Replacements in a minibinder against a DUF3310 protein

The target is a DUF3310 domain-containing protein from Mycobacteriales.

Target sequence: MTEQVRPDYYRFPSGVEVIDISEWLTGNGAQVVQYVARATRTDGVVKGDPLGDLRKASLLLYREIVRLEREGDDK

Starting minibinder: SDEERVRRGVAAAKRLLRRQGVPVDPEVVREMRELVRAVLEGRMTADEASDAFDEAFPNNDYQANLELALFQAIEAAQ

All structures and outcomes described here are a model's predictions, and none has been measured in an experiment.

1. What does I74M, in the binder's fourth helix, do to the starting design? Predicted affinity falls. Ile74 rests against the target's Val5, whereas Met74 finds no lasting partner, and the binder's Ala46 meets that valine instead. A flexible, unbranched side chain may hold this small hydrophobic contact less well than isoleucine does. The starting design remains the incumbent, the best so far and the basis for the next round.

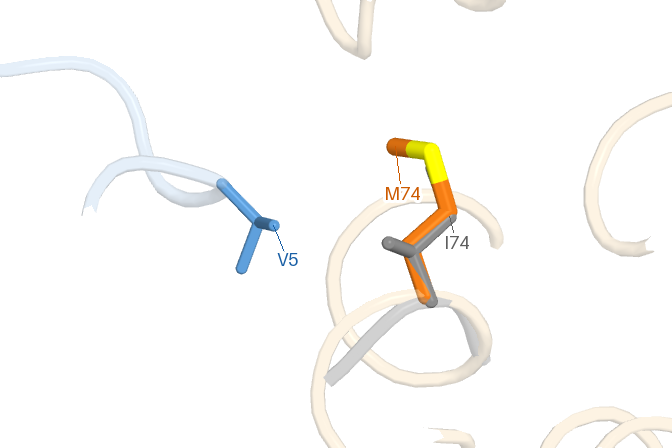
The I74M site beside target Val5, with the old side chain in gray, the new one in orange and the target in blue. Throughout, dashed lines are the polar contacts of just the one model drawn; the text counts only contacts that most of the models share.

2. How does the design respond to N65W, near the start of the same helix? The modelled interface deteriorates severely. Asn65 lies against the target's Gly27 and Gln31, hydrogen bonding to the glycine's backbone and to the glutamine. With tryptophan there, the binder cannot be placed on the target with confidence. A large indole ring probably neither fits this space nor reproduces the bonds of a small amide.

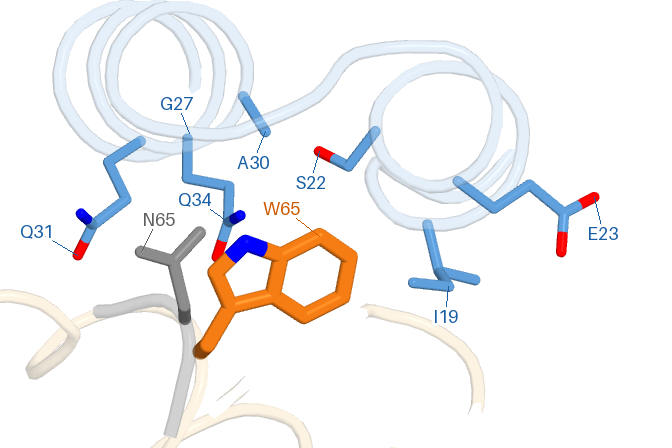
N65W among target Ile19, Ser22, Glu23, Gly27, Ala30, Gln31 and Gln34.

3. What follows from R19E, a charge reversal in the first helix? The modelled interaction gets weaker. The binder's Arg19 forms a salt bridge with target Glu23, while Glu19 makes no persistent contact and is presumably repelled by that acid. Elsewhere, a salt bridge appears between binder Asp51 and target Lys47, and the one between binder Asp61 and target Arg63 disappears. Arg19 stays.

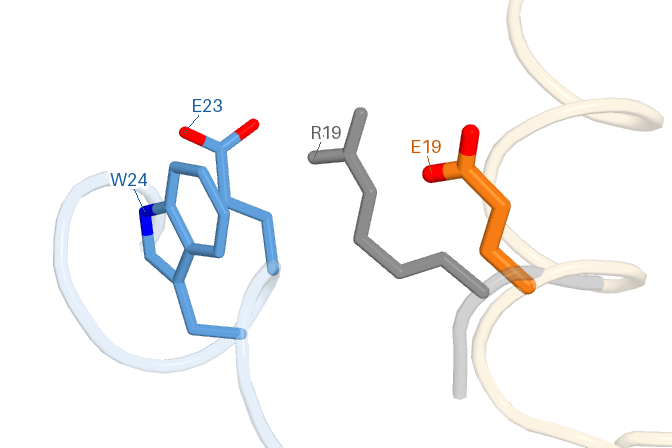
R19E, shown with target Glu23 and Trp24.

4. How does A46M, in the third helix, compare with the incumbent? It is predicted to be deleterious. Ala46 only grazes the target's Val5, and the longer methionine reaches far enough to pack against it. However, the binder's Ile74 loses its own contact with that valine. The new contact seems to displace a more useful one, which would agree with the first round, and alanine is kept.

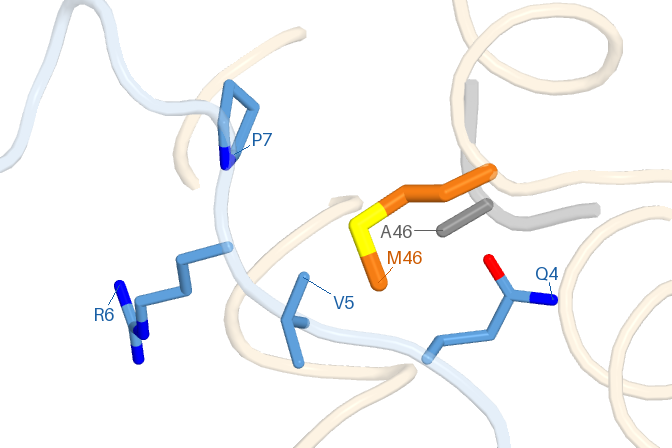
A46M alongside target Gln4, Val5, Arg6 and Pro7.

5. What happens when E75L puts a hydrophobic residue near the binder's C-terminus? Predicted affinity is lower. Glu75 touches target Val5 and pairs its charge with target Arg6. Leu75 leans on Arg6, but cannot form the salt bridge and no longer meets Val5. Nonpolar contact with the arginine appears to be a poor exchange for what glutamate provides, so the incumbent stands.

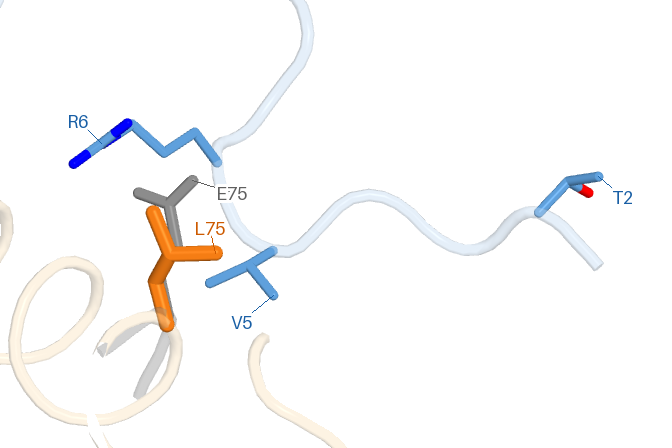
A close view of E75L with target Thr2, Val5 and Arg6.

6. Where does D61T, in the loop before the fourth helix, leave the design? The replacement is predicted to be neutral. Thr61 gives up the packing and salt bridge that Asp61 makes with target Arg63, but its backbone still hydrogen bonds to target Gln31. This suggests that the charge pair adds little, as can happen when water competes for the charged groups. With no clear gain, Asp61 is retained.

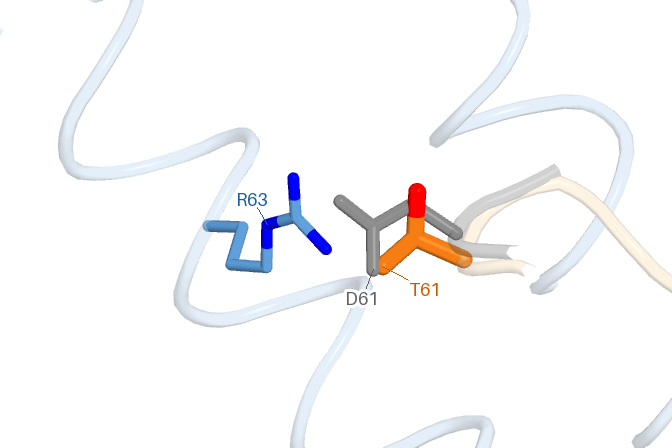
D61T and the target's Arg63.

7. What comes of A64S, which adds a hydroxyl early in the fourth helix? The modelled interface improves. Like alanine, Ser64 hydrogen bonds through its backbone to target Gln31 and Gln34 and nestles against target Gln31 and Tyr35. Its hydroxyl adds a hydrogen bond to Gln34, the likely source of the gain, with very little extra bulk. Binder Arg19 also comes to touch target Trp24, while binder Glu67 loses its bond to target Tyr9 and binder Gln72 its contact with target Ile19. The A64S design becomes the incumbent.

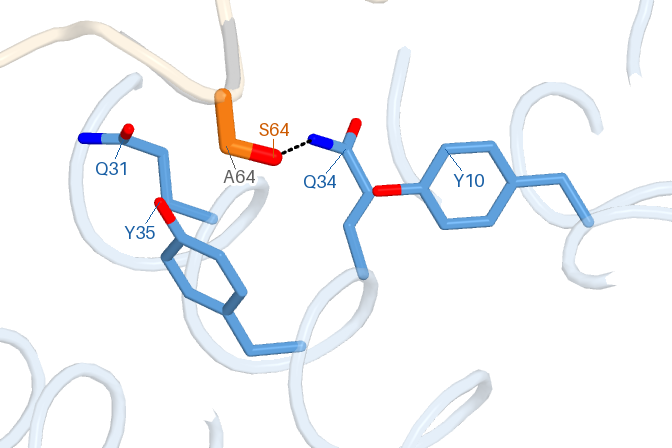
A64S with target Tyr10, Gln31, Gln34 and Tyr35.

8. With Ser64 in place, what is the effect of F71L, further along that helix? Predicted affinity falls. The ring of Phe71 covers Val5, Arg6 and Pro7 in the target's N-terminal loop. Leu71 keeps Pro7 and reaches target Tyr10, but lets go of Val5 and Arg6, and the binder's Ile74 and Glu75 also part from Val5. Gains elsewhere, including the return of the bond from binder Glu67 to target Tyr9, do not compensate. A flat aromatic face probably supports this loop better, and leucine is not adopted.

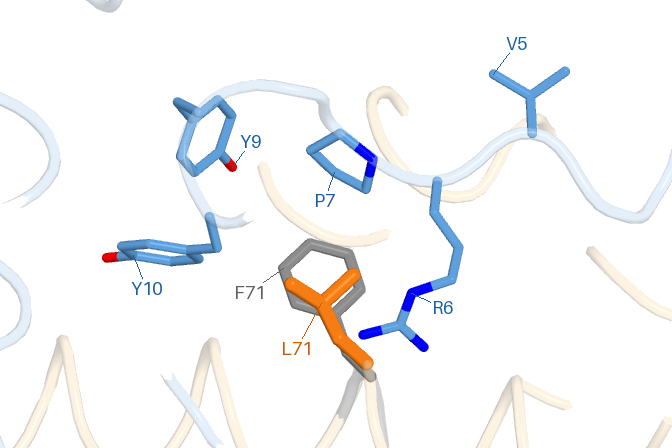
F71L next to target Val5, Arg6, Pro7, Tyr9 and Tyr10.

9. How does I74L, an exchange between isomers in the fourth helix, turn out? The modelled interaction gets weaker. Leucine touches target Val5 just as isoleucine does, and the binder even gains contacts with target Tyr9, Val18 and Ile19, so the contacts do not explain the result. Since methionine also falls short here, isoleucine's branch close to the backbone may give the better fit. Ile74 is kept.

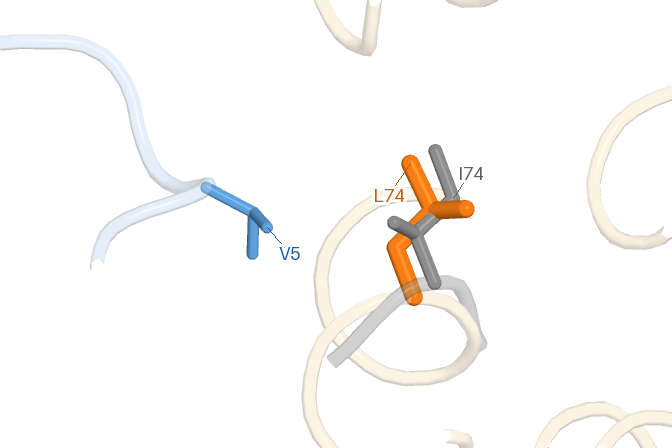
I74L, drawn with target Val5.

10. What does the double ring introduced by F71W do in the fourth helix? It is predicted to be deleterious. Trp71 lies on target Val5, Arg6 and Pro7 as Phe71 does, and binder Glu67 regains its hydrogen bond to target Tyr9. Nothing in these contacts accounts for the decline. The larger ring may simply match the loop's shape less closely, and the incumbent is unchanged.

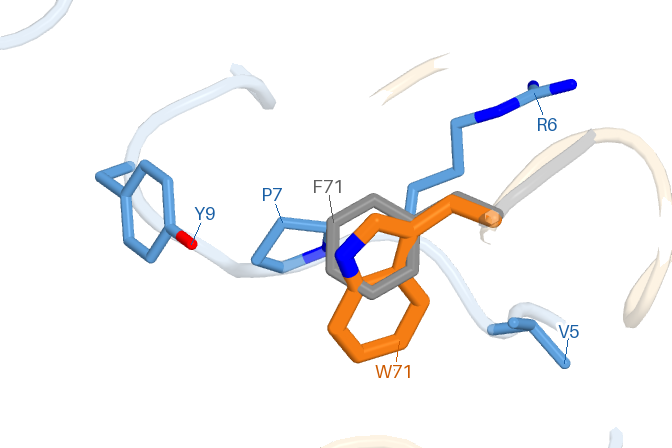
F71W with the target's Val5, Arg6, Pro7 and Tyr9.

11. How does Q20F, in the first helix, fare? Predicted affinity falls sharply. The side chain of Gln20 hydrogen bonds to the backbone of target Ser22. Phe20 trades that bond for packing against target Ser22 and Ala30, while keeping the main-chain bond to target Gly27. The disturbance spreads: binder Ser64 loses its backbone bond to target Gln34, and binder Asn65 gains a bond to Gln34 but loses its bond to target Gln31 and its packing against Gly27. The ring appears to upset a connected polar network, so Gln20 stays.

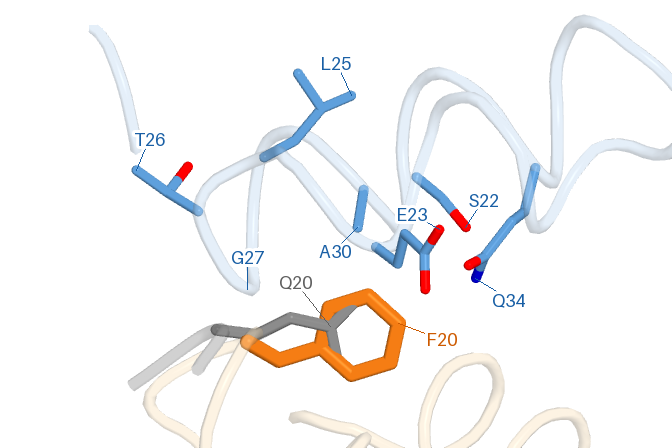
Q20F amid target Ser22, Glu23, Leu25, Thr26, Gly27, Ala30 and Gln34.

12. What happens when L16R brings a positive charge into the first helix? The modelled interface deteriorates greatly. Leu16 sits against target Glu23, and although arginine could in principle pair with that acid, no reliable arrangement of the complex emerges. Leucine may be needed for its compact nonpolar shape, either at the interface or within the binder's own fold. The replacement is dropped.

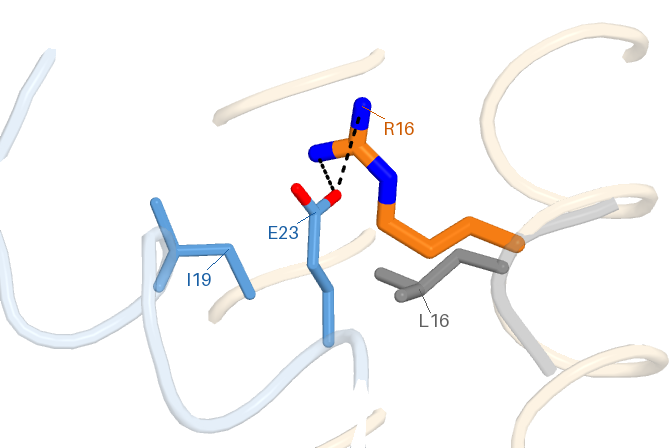
L16R near target Ile19 and Glu23.

13. What does N65I, a branched hydrophobic replacement in the fourth helix, produce? Predicted affinity is far lower. Isoleucine is close to asparagine in size, but its side chain cannot supply the hydrogen bonds to target Gln31 and the backbone of target Gly27. As with tryptophan, the binder's position becomes uncertain. This suggests that the missing amide matters, beyond any problem of bulk, and the incumbent holds.

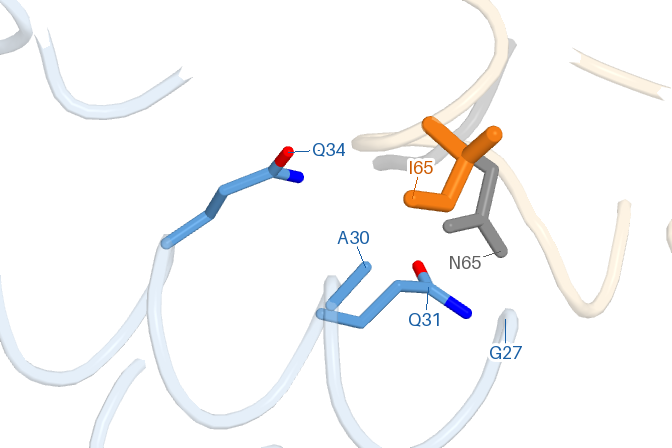
N65I with target Gly27, Ala30, Gln31 and Gln34.

14. How does F71Y, which adds a hydroxyl to the fourth helix's phenyl ring, affect the design? Predicted affinity rises. Tyr71 preserves the packing against target Val5, Arg6 and Pro7, while binder Gln72 loses its hydrogen bond to Arg6. No bond from the new hydroxyl to the target is seen, leaving the gain unexplained by the contacts. Taken with leucine and tryptophan, the result suggests that a single aromatic ring suits this loop. Tyr71 joins Ser64 in the incumbent.

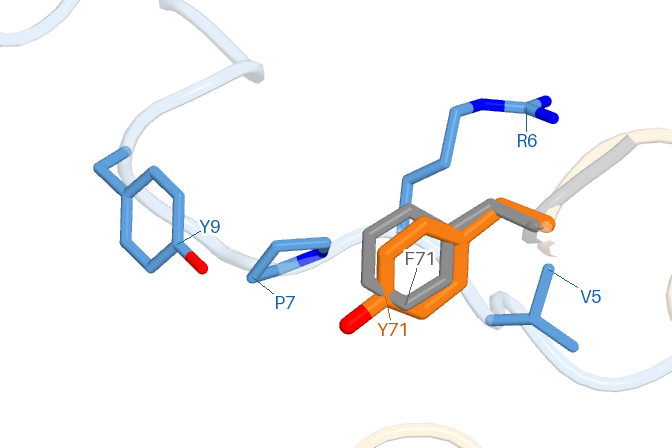
F71Y beside target Val5, Arg6, Pro7 and Tyr9.

15. What results from N65G, which leaves this fourth-helix position without a side chain? The modelled interaction gets much weaker. Asparagine's bonds to target Gly27 and Gln31 vanish, and Gly65 only brushes target Gln31 and Gln34. Backbone bonds from binder Gln63 to Gln31 and from binder Ser64 to Gln34 go too, although binder Tyr62 now meets Gly27 and Gln31. Glycine may loosen the helix, but loss of the amide is what all the replacements here share. Asn65 remains.

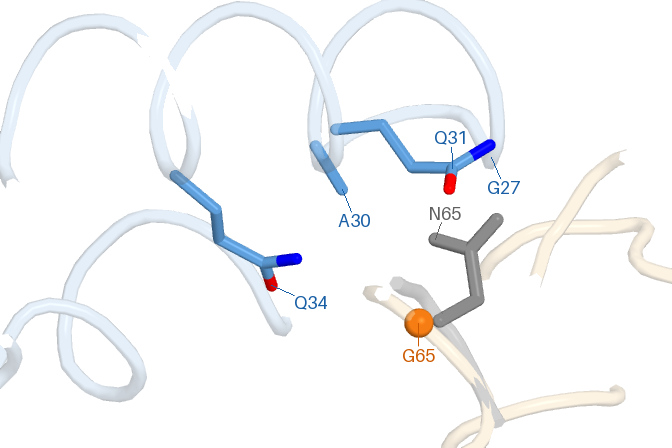
The N65G site and target Gly27, Ala30, Gln31 and Gln34.

16. What is the effect of L68M, partway along the fourth helix? It is predicted to be beneficial. In the incumbent, Leu68 fits among the target's Arg6, Tyr10, Ile19 and Gln34, and Met68 has the same neighbours, so the contacts offer no clear reason. Methionine's flexibility may let it settle more closely into this mixed polar and nonpolar surface. The replacement is carried forward.

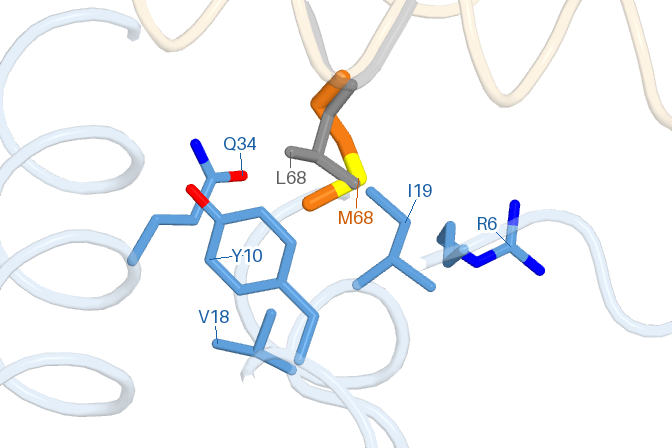
L68M among target Arg6, Tyr10, Val18, Ile19 and Gln34.

The best design overall combines A64S, F71Y and L68M. Its predicted affinity is far higher than that of the starting design, and its interface is modelled with confidence.

Final sequence: SDEERVRRGVAAAKRLLRRQGVPVDPEVVREMRELVRAVLEGRMTADEASDAFDEAFPNNDYQSNLEMALYQAIEAAQ

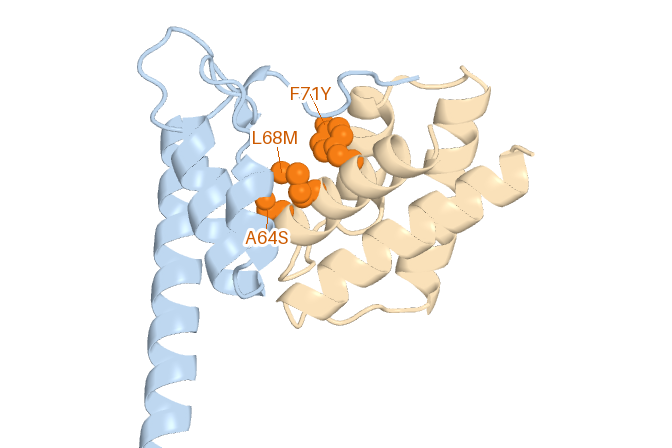
The whole final complex, with the target in pale blue, the binder in pale orange and the side chains from A64S, F71Y and L68M as orange spheres.

What does this target want from a binder? The predictions favor a closely fitted polar network around target Ser22, Gly27, Gln31 and Gln34. The binder supplies it with the amides of Gln20 and Asn65, the small hydroxyl side chain of Ser64 and nearby backbone groups. Beside target Glu23, they favor the binder's nonpolar Leu16 and positively charged Arg19. Along the binder's fourth helix, they prefer flexible Met68 against target Tyr10 and Ile19, the ring of Tyr71 on the target's N-terminal loop, branched Ile74 against target Val5 and acidic Glu75 opposite target Arg6. Binder Glu67 keeps a salt bridge to target Arg38, though its value is untested, and binder position 61 tolerates threonine.

The predictions argue most strongly against removing the amide at binder position 65, putting phenylalanine at 20 or introducing arginine at 16. They also disfavor an acid at 19, leucine at 75, leucine or tryptophan at 71, leucine or methionine at 74, and a longer side chain at 46 that competes with Ile74 for the target's Val5.